The site on this SnoaL-like domain-containing protein poses a problem of mixed chemistry. Hydrophobic side chains lie among glutamates, lysines and asparagines on a surface built from helices and neighbouring strands, so a binder has to cover the greasy patches without burying polar groups that then have no partner.

Target sequence: MSLEQNKNRAIAFYEMAYNGNPKKAIENFVGKEYIQHNPHVEDGTLGFINYFERMHAEYPNKSIEFVRCIAEGDLVALHTHQTWPDQDEYVTMDFFKFDDNGKICEHWDVIQQISKVSKNLNTMY

Starting antibody Fv: VH: QVQLVQSGAEVKKPGASVKVSCKAFGYKVTIGYIHWVRQAPGQGLEWVGWIHFKIGVTNYAQKFQGRVTMTRDTSISTAYMELSRLRSDDTAVYYCARQQSIIGPLDIWGQGTMVTVSS VL: DIQMTQSPSSVSASVGDRVTIACRASESISNYLNWYQQRPGKAPQLLIYAARNLQSGVPSRFSGSGSGTDFTLTINSLQPEDFATYYCQQSISLPTTFGGGTKLEIK

Co-folded model of the target and the binder:
Amino acid sequence: MSLEQNKNRAIAFYEMAYNGNPKKAIENFVGKEYIQHNPHVEDGTLGFINYFERMHAEYPNKSIEFVRCIAEGDLVALHTHQTWPDQDEYVTMDFFKFDDNGKICEHWDVIQQISKVSKNLNTMY
Amino acid sequence: QVQLVQSGAEVKKPGASVKVSCKAFGYKVTIGYIHWVRQAPGQGLEWVGWIHFKIGVTNYAQKFQGRVTMTRDTSISTAYMELSRLRSDDTAVYYCARQQSIIGPLDIWGQGTMVTVSS
Amino acid sequence: DIQMTQSPSSVSASVGDRVTIACRASESISNYLNWYQQRPGKAPQLLIYAARNLQSGVPSRFSGSGSGTDFTLTINSLQPEDFATYYCQQSISLPTTFGGGTKLEIK
Repeated sequence: MSLEQNKNRAIAFYEMAYNGNPKKAIENFVGKEYIQHNPHVEDGTLGFINYFERMHAEYPNKSIEFVRCIAEGDLVALHTHQTWPDQDEYVTMDFFKFDDNGKICEHWDVIQQISKVSKNLNTMY
Repeated sequence: QVQLVQSGAEVKKPGASVKVSCKAFGYKVTIGYIHWVRQAPGQGLEWVGWIHFKIGVTNYAQKFQGRVTMTRDTSISTAYMELSRLRSDDTAVYYCARQQSIIGPLDIWGQGTMVTVSS
Repeated sequence: DIQMTQSPSSVSASVGDRVTIACRASESISNYLNWYQQRPGKAPQLLIYAARNLQSGVPSRFSGSGSGTDFTLTINSLQPEDFATYYCQQSISLPTTFGGGTKLEIK
């Protein structure tokens, strides 16, 4: 599968889930298994769906912006900037692994709250 | 006023290339996608592909793979579609259209660019 | 790819008539179905999004309904400016796909 195709699949997958459609995101982009490494999310496709459905029900007005995307081998890395109600902001780094059929099968992330104080004049995104 | 303004009509010979521009006004283009959709005379709408404006990742219809290149220049809020090795059945009006979310509609369309391919 | 089938391919109607246009998806697309109006010589314009929501500026005589695989666009009390071609489009699956169009002509 081409690296460009894996990039567009990862972006579409994450955006679809984040905007309240995790079931469709799973249907469109995930194969047999979905292995989750975020300790706040239950493993598997059901865990993913439950997490994003709860998040959307509680925070329907959250937003996501894709900042950077790179791909190599069977991995895509996404850099996102997320804004939550009451002005909480986060950056994330997410890795998605793809199987031989171009389906997402595994996910890792790190999430960092954006600091209001910085030693430089640059954003965290 | 939110709008997309496309470059003017083009007449090309078979084998040439064409590059159509699509400039955005009245909104921040850092979120979302620009789609390209074409319409041959008397025919329906045919999707060519999209580009994510901020990060430049593209998705092309299989029919156009290898002949189409979509790019953008974020500094002037402009997207481009280049179609190479033109043939007569590429004669169509080419539209750009905005999508603000991957599941959302094409809510703003450019005026269209007629590309005529003739000997 | 999801196939979008529109019916009828053309309709003849008079000003004041009620017209219904159907769009069918080859698999469920939930409510991610959009309708576009294209007047002769003009670009398409968004009419309805997410099956039933009118885009800003669209007259209330237009309405959309359906979910899953079967969708309907209804135009109540046709006006002269409504004679155009109408396209449905699904936006949940990649690649996005359009119906073949329904041409609405004056009788």

Residues are numbered sequentially along each chain, and those of the antibody are marked heavy or light. All structures and outcomes here are computed predictions, untested by experiment.

## Round 1: heavy Y33Q

Heavy Y33Q, in CDR-H1, was predicted to bind far worse than the starting design. The tyrosine had hydrogen-bonded to target E15, and the mutant could not be placed reliably. Glutamine can also donate a hydrogen bond, so what it lacked was probably the reach and rigidity of the ring.

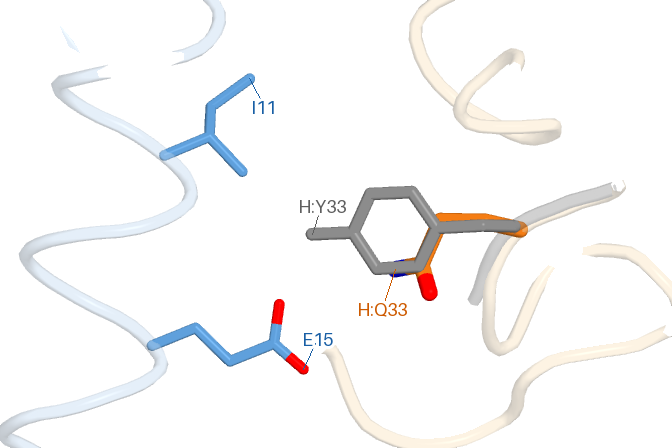
Heavy Y33Q laid onto the earlier design's pose near target I11 and E15, with the old side chain gray, the new one orange and target residues blue. In every panel, a dashed line is a polar contact in that particular model; the discussion ignores those that don't recur across predictions.

## Round 2: heavy V57D

With heavy V57D, in CDR-H2, predicted affinity decreased sharply. Valine had rested against target K7, N8 and I11 on a helix; aspartate gave no convincing complex. Burying a carboxylate beside the target's I11 would probably cost more than the nearby lysine could repay.

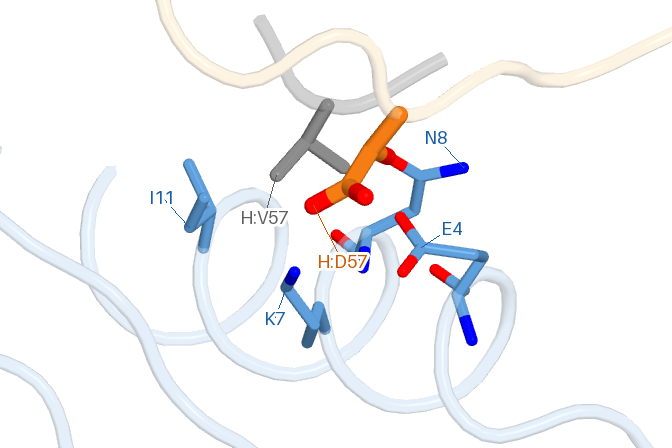
Heavy V57D beside target E4, K7, N8 and I11.

## Round 3: heavy W50L

The CDR-H2 mutant heavy W50L was expected to be a much weaker binder. Tryptophan had lain against target N8, and with leucine the binding mode was uncertain. Hydrophobicity alone apparently could not replace the broad indole.

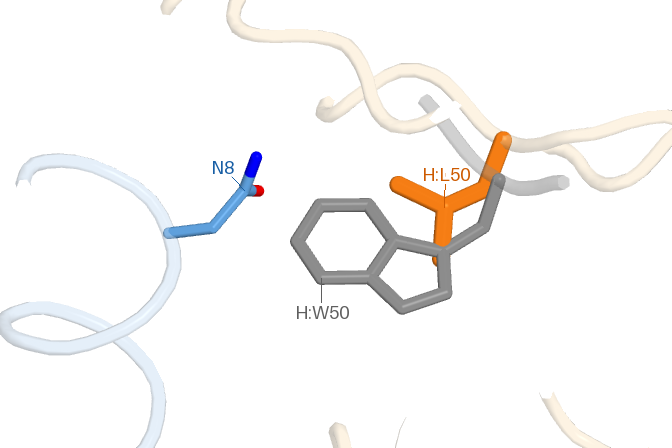
Heavy W50L with target N8.

## Round 4: heavy W50S

Heavy W50S was far inferior to the starting design by the score. No dependable arrangement emerged once the ring that met target N8 was gone. Serine could in principle hydrogen-bond to an asparagine, but was probably too short to fill the space.

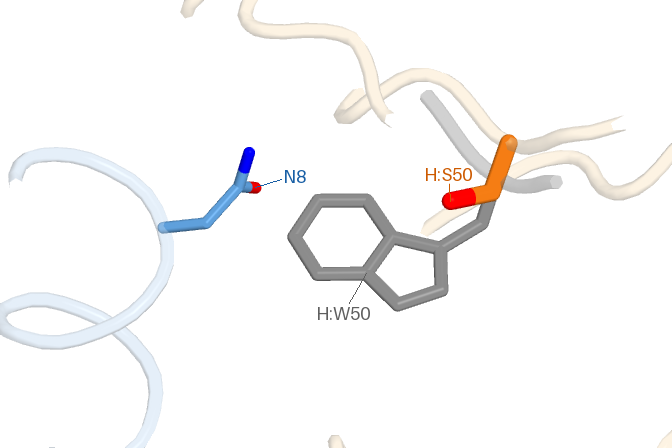
Heavy W50S next to target N8.

## Round 5: heavy I103F

For heavy I103F, in CDR-H3, predicted binding was much weaker. Isoleucine had nestled against target M16, whereas the mutant's position was unresolved. Aromatic rings often pair well with methionine, so the likelier difficulty was size or shape.

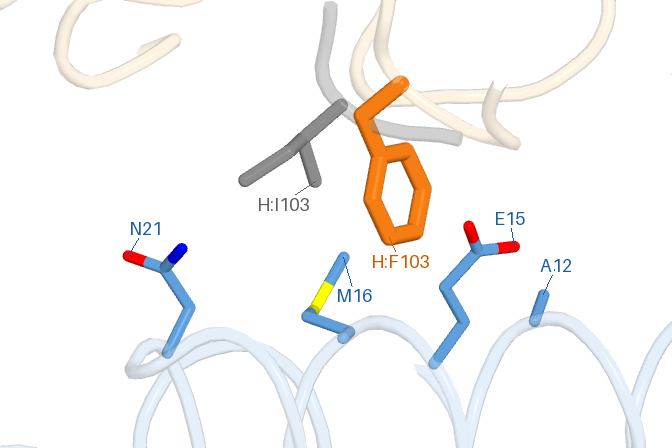
Heavy I103F among target A12, E15, M16 and N21.

## Round 6: heavy V57F

The heavy V57F mutant was predicted to bind far worse. Valine's fit against target K7, N8 and I11 gave way to an unreliable model. Taken with the aspartate result, this suggested that the position needed something both nonpolar and compact.

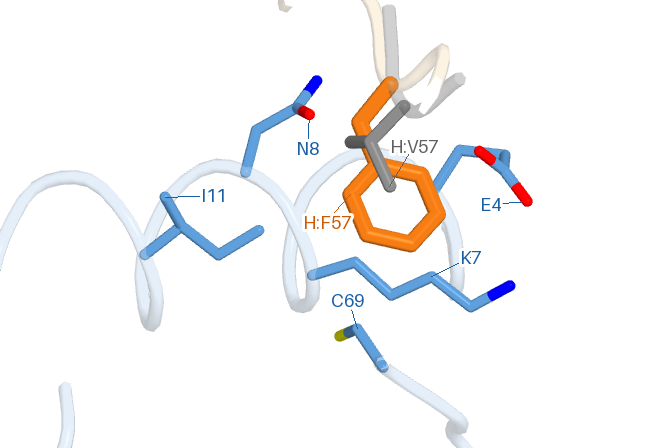
Heavy V57F with target E4, K7, N8, I11 and C69.

## Round 7: light Y32Q

Light Y32Q, in CDR-L1, greatly decreased predicted affinity. Tyrosine had both leaned on target N21 and hydrogen-bonded to it, while glutamine yielded no trustworthy placement. A flexible amide presumably could not supply the same flat surface.

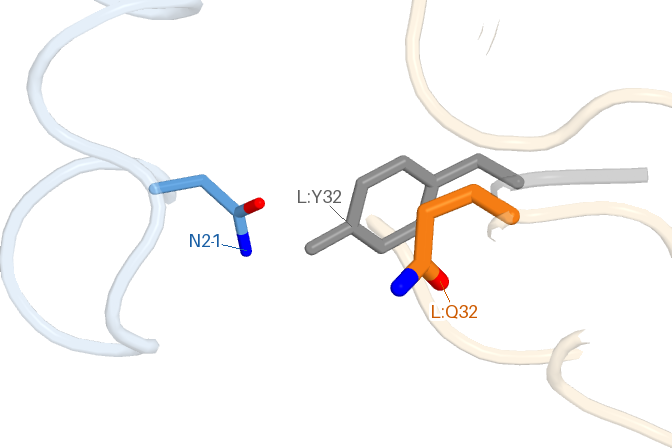
Light Y32Q beside target N21.

## Round 8: light I92N

Predicted binding was far weaker with light I92N, in CDR-L3. The isoleucine side chain had contacted target M16 and K24, and its backbone had hydrogen-bonded to target N28. The mutant complex was poorly defined. Since asparagine has the same backbone, the loss of nonpolar surface seemed the likelier cause.

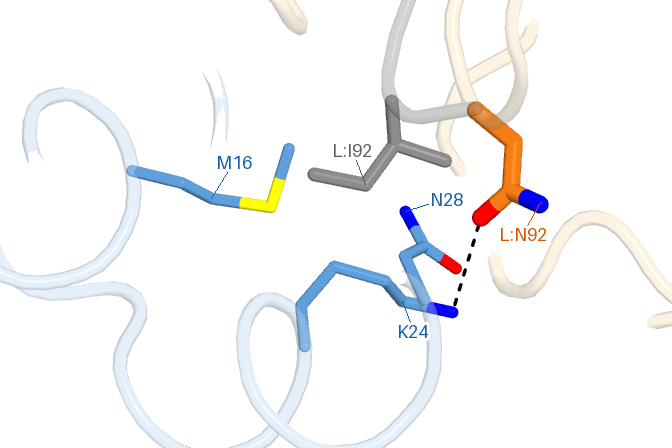
Light I92N near target M16, K24 and N28.

## Round 9: heavy I55V

Heavy I55V, in CDR-H2, was predicted to bind better and became the working design. Isoleucine had touched target I11, F66 and V67. Valine gave up the helical I11 and lay along the strand at target F66, V67 and R68, while heavy V57 gained contact with target C69. Trimming one carbon may have let the loop settle closer to the strand.

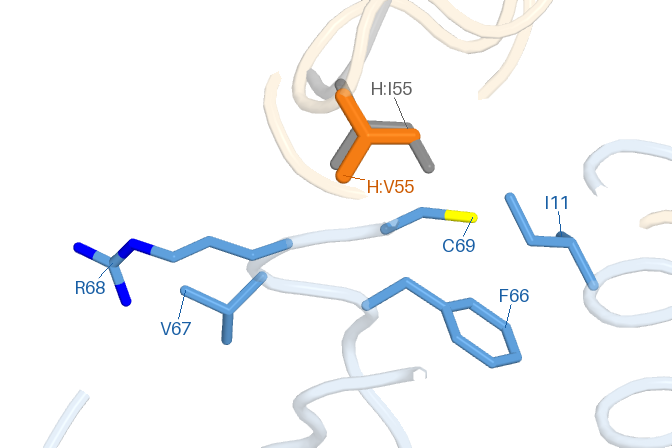
Heavy I55V with target I11, F66, V67, R68 and C69.

## Round 10: light Y32L

By the score, light Y32L was far inferior to the working design. Tyrosine's packing and hydrogen bond with target N21 had no credible counterpart in the uncertain mutant model. With neither glutamine nor leucine serving, the position seemed to need ring and hydroxyl together.

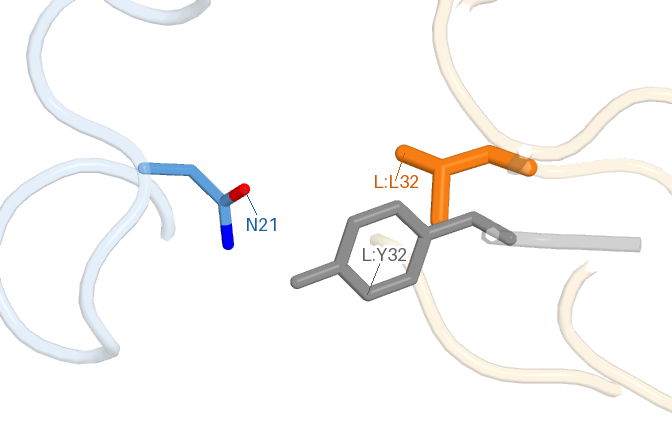
Light Y32L next to target N21.

## Round 11: heavy H52L

Heavy H52L, in CDR-H2, increased predicted affinity and joined heavy I55V in the working design. Histidine had only grazed target I11 and F66, but leucine sat firmly against both. Heavy K54 also came to rest on its salt-bridge partner, target E65. An aliphatic side chain probably suited this hydrophobic patch between helix and strand better than a polar imidazole.

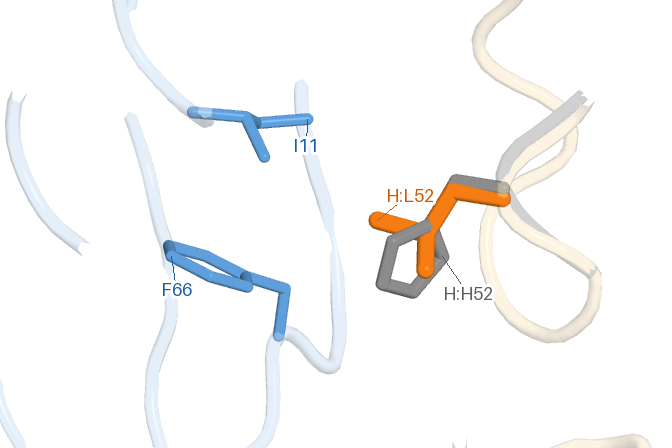
Heavy H52L beside target I11 and F66.

## Round 12: heavy T58N

The design carrying heavy T58N, in CDR-H2, was expected to be a much weaker binder. Threonine had hydrogen-bonded through its backbone to target E4 and N8, and through its hydroxyl to E4. Asparagine left the orientation on the target in doubt, perhaps because its longer side chain could not reproduce that geometry.

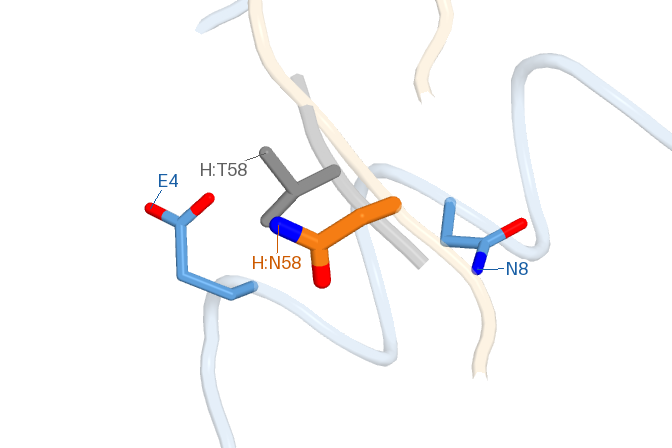
Heavy T58N with target E4 and N8.

## Round 13: heavy V55L

Heavy V55L left predicted binding about the same, so the working design kept valine. Leucine covered the same target residues, F66, V67 and R68, although heavy L52 lost contact with target F66 and heavy V57 with target C69. Leucine is as large as the original isoleucine, so size alone was unlikely to explain round 9; shape may have mattered too.

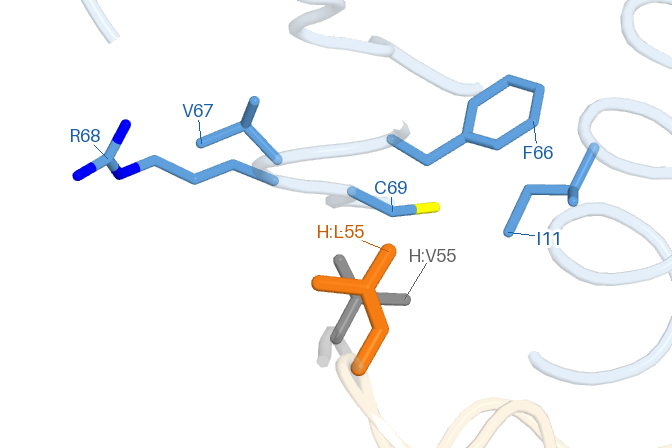
Heavy V55L near target I11, F66, V67, R68 and C69.

## Round 14: heavy N59S

With heavy N59S, in CDR-H2, the antibody was predicted to bind far worse. Serine still met target N8, as asparagine had, but heavy V55 drew away from target F66 and heavy I102 from target A12. The Fv may have shifted, though these modest changes did not explain so large a drop.

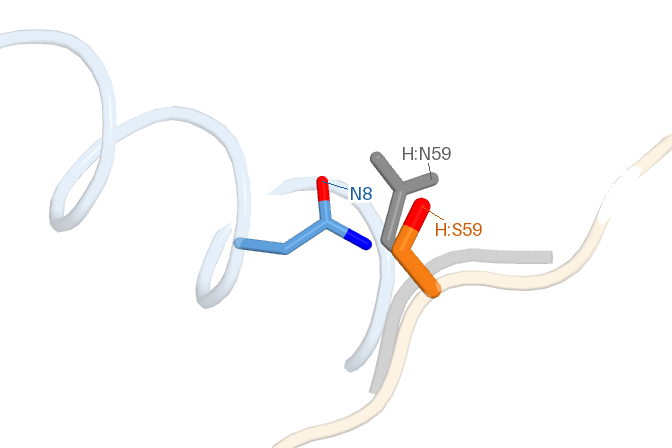
Heavy N59S beside target N8.

## Round 15: light S93W

Light S93W, in CDR-L3, made predicted binding stronger and was carried forward. Serine had merely brushed target K24 and N28; tryptophan spread across target K24, E27 and N28. New backbone hydrogen bonds linked light S28 to target K24 and light L94 to target N28. In exchange, light E27 lost its salt bridge to target K24, and heavy V55 its contact with target F66. An indole can cover the methylene groups of polar side chains, and that coverage, with the new hydrogen bonds, apparently outweighed the losses.

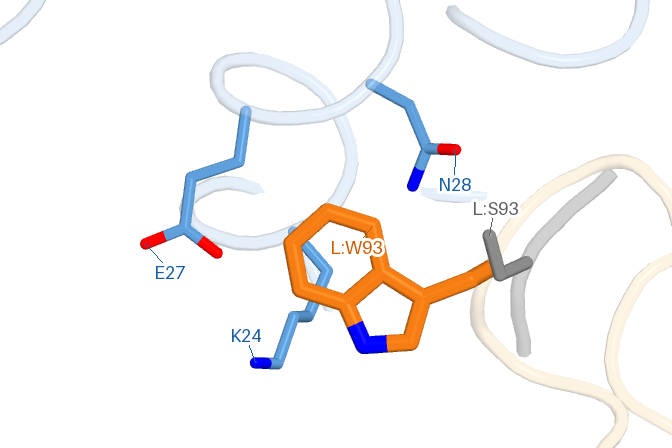
Light S93W with target K24, E27 and N28.

## Round 16: heavy V55Q

Predicted affinity decreased steeply with heavy V55Q. In the working design valine lay against target V67 and R68, whereas the glutamine mutant found no well-supported position. Isoleucine, valine and leucine had all been accommodated, which pointed to a need for aliphatic character.

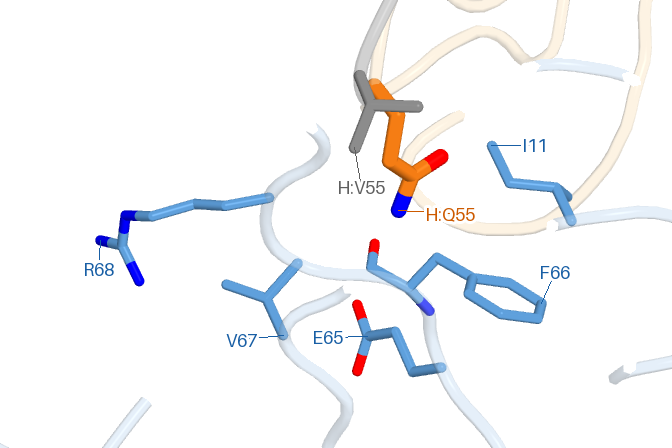
Heavy V55Q laid onto the earlier design's pose, with target I11, E65, F66, V67 and R68.

## Round 17: heavy W50T

Heavy W50T was expected to be a far weaker binder than the working design. Without the indole against target N8, the complex could not be modelled with confidence. Threonine, like leucine and serine, probably left a gap, and may also have deprived the neighbouring loops of support.

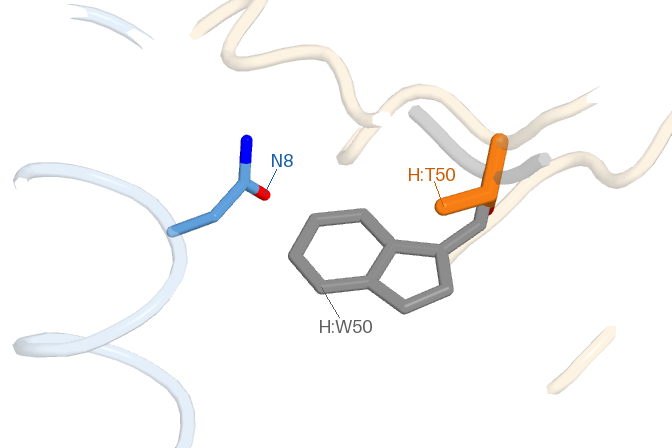
Heavy W50T near target N8.

## The final design and what the target wants

The best design was that of round 15, carrying heavy I55V, heavy H52L and light S93W. It was predicted to bind far better than the start, with a confidently modelled interface.

Final sequences: VH: QVQLVQSGAEVKKPGASVKVSCKAFGYKVTIGYIHWVRQAPGQGLEWVGWILFKVGVTNYAQKFQGRVTMTRDTSISTAYMELSRLRSDDTAVYYCARQQSIIGPLDIWGQGTMVTVSS VL: DIQMTQSPSSVSASVGDRVTIACRASESISNYLNWYQQRPGKAPQLLIYAARNLQSGVPSRFSGSGSGTDFTLTINSLQPEDFATYYCQQSIWLPTTFGGGTKLEIK

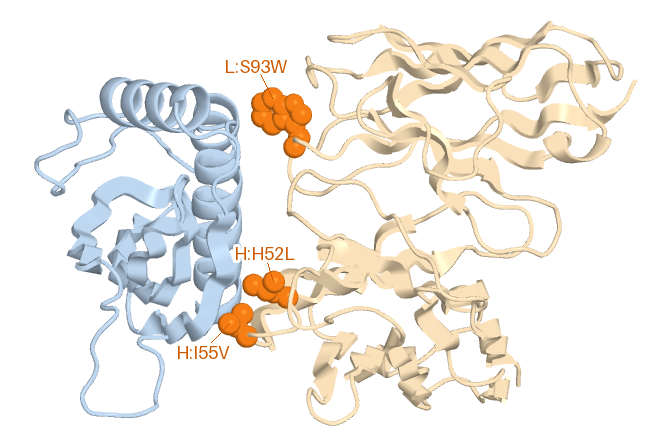
The final complex, with the target pale blue, the binder pale orange and side chains that differ from the start as orange spheres.

The predictions favor aliphatic side chains on the target's nonpolar patches: heavy L52 on I11 and F66, valine or leucine at heavy 55 along the strand, compact heavy V57 by I11, and heavy I103 and light I92 on M16. Over the polar helical surface they favor large aromatics, with heavy W50 on target N8, light W93 across target K24, E27 and N28, and heavy Y33 and light Y32 hydrogen-bonding to target E15 and N21, respectively. They also favor keeping heavy T58 by target E4 and heavy N59 by target N8. Heavy K54, heavy I102 and light L94 made modelled contacts too, but were never varied.

On these predictions, the changes to avoid are shrinking the aromatics, putting polar or charged groups at the aliphatic contacts, introducing phenylalanine at heavy 57 or 103, and assuming that polar residues at heavy 58 and 59 are interchangeable. The predicted gains came from subtly reshaping an existing contact and from filling out positions that had scarcely reached the target.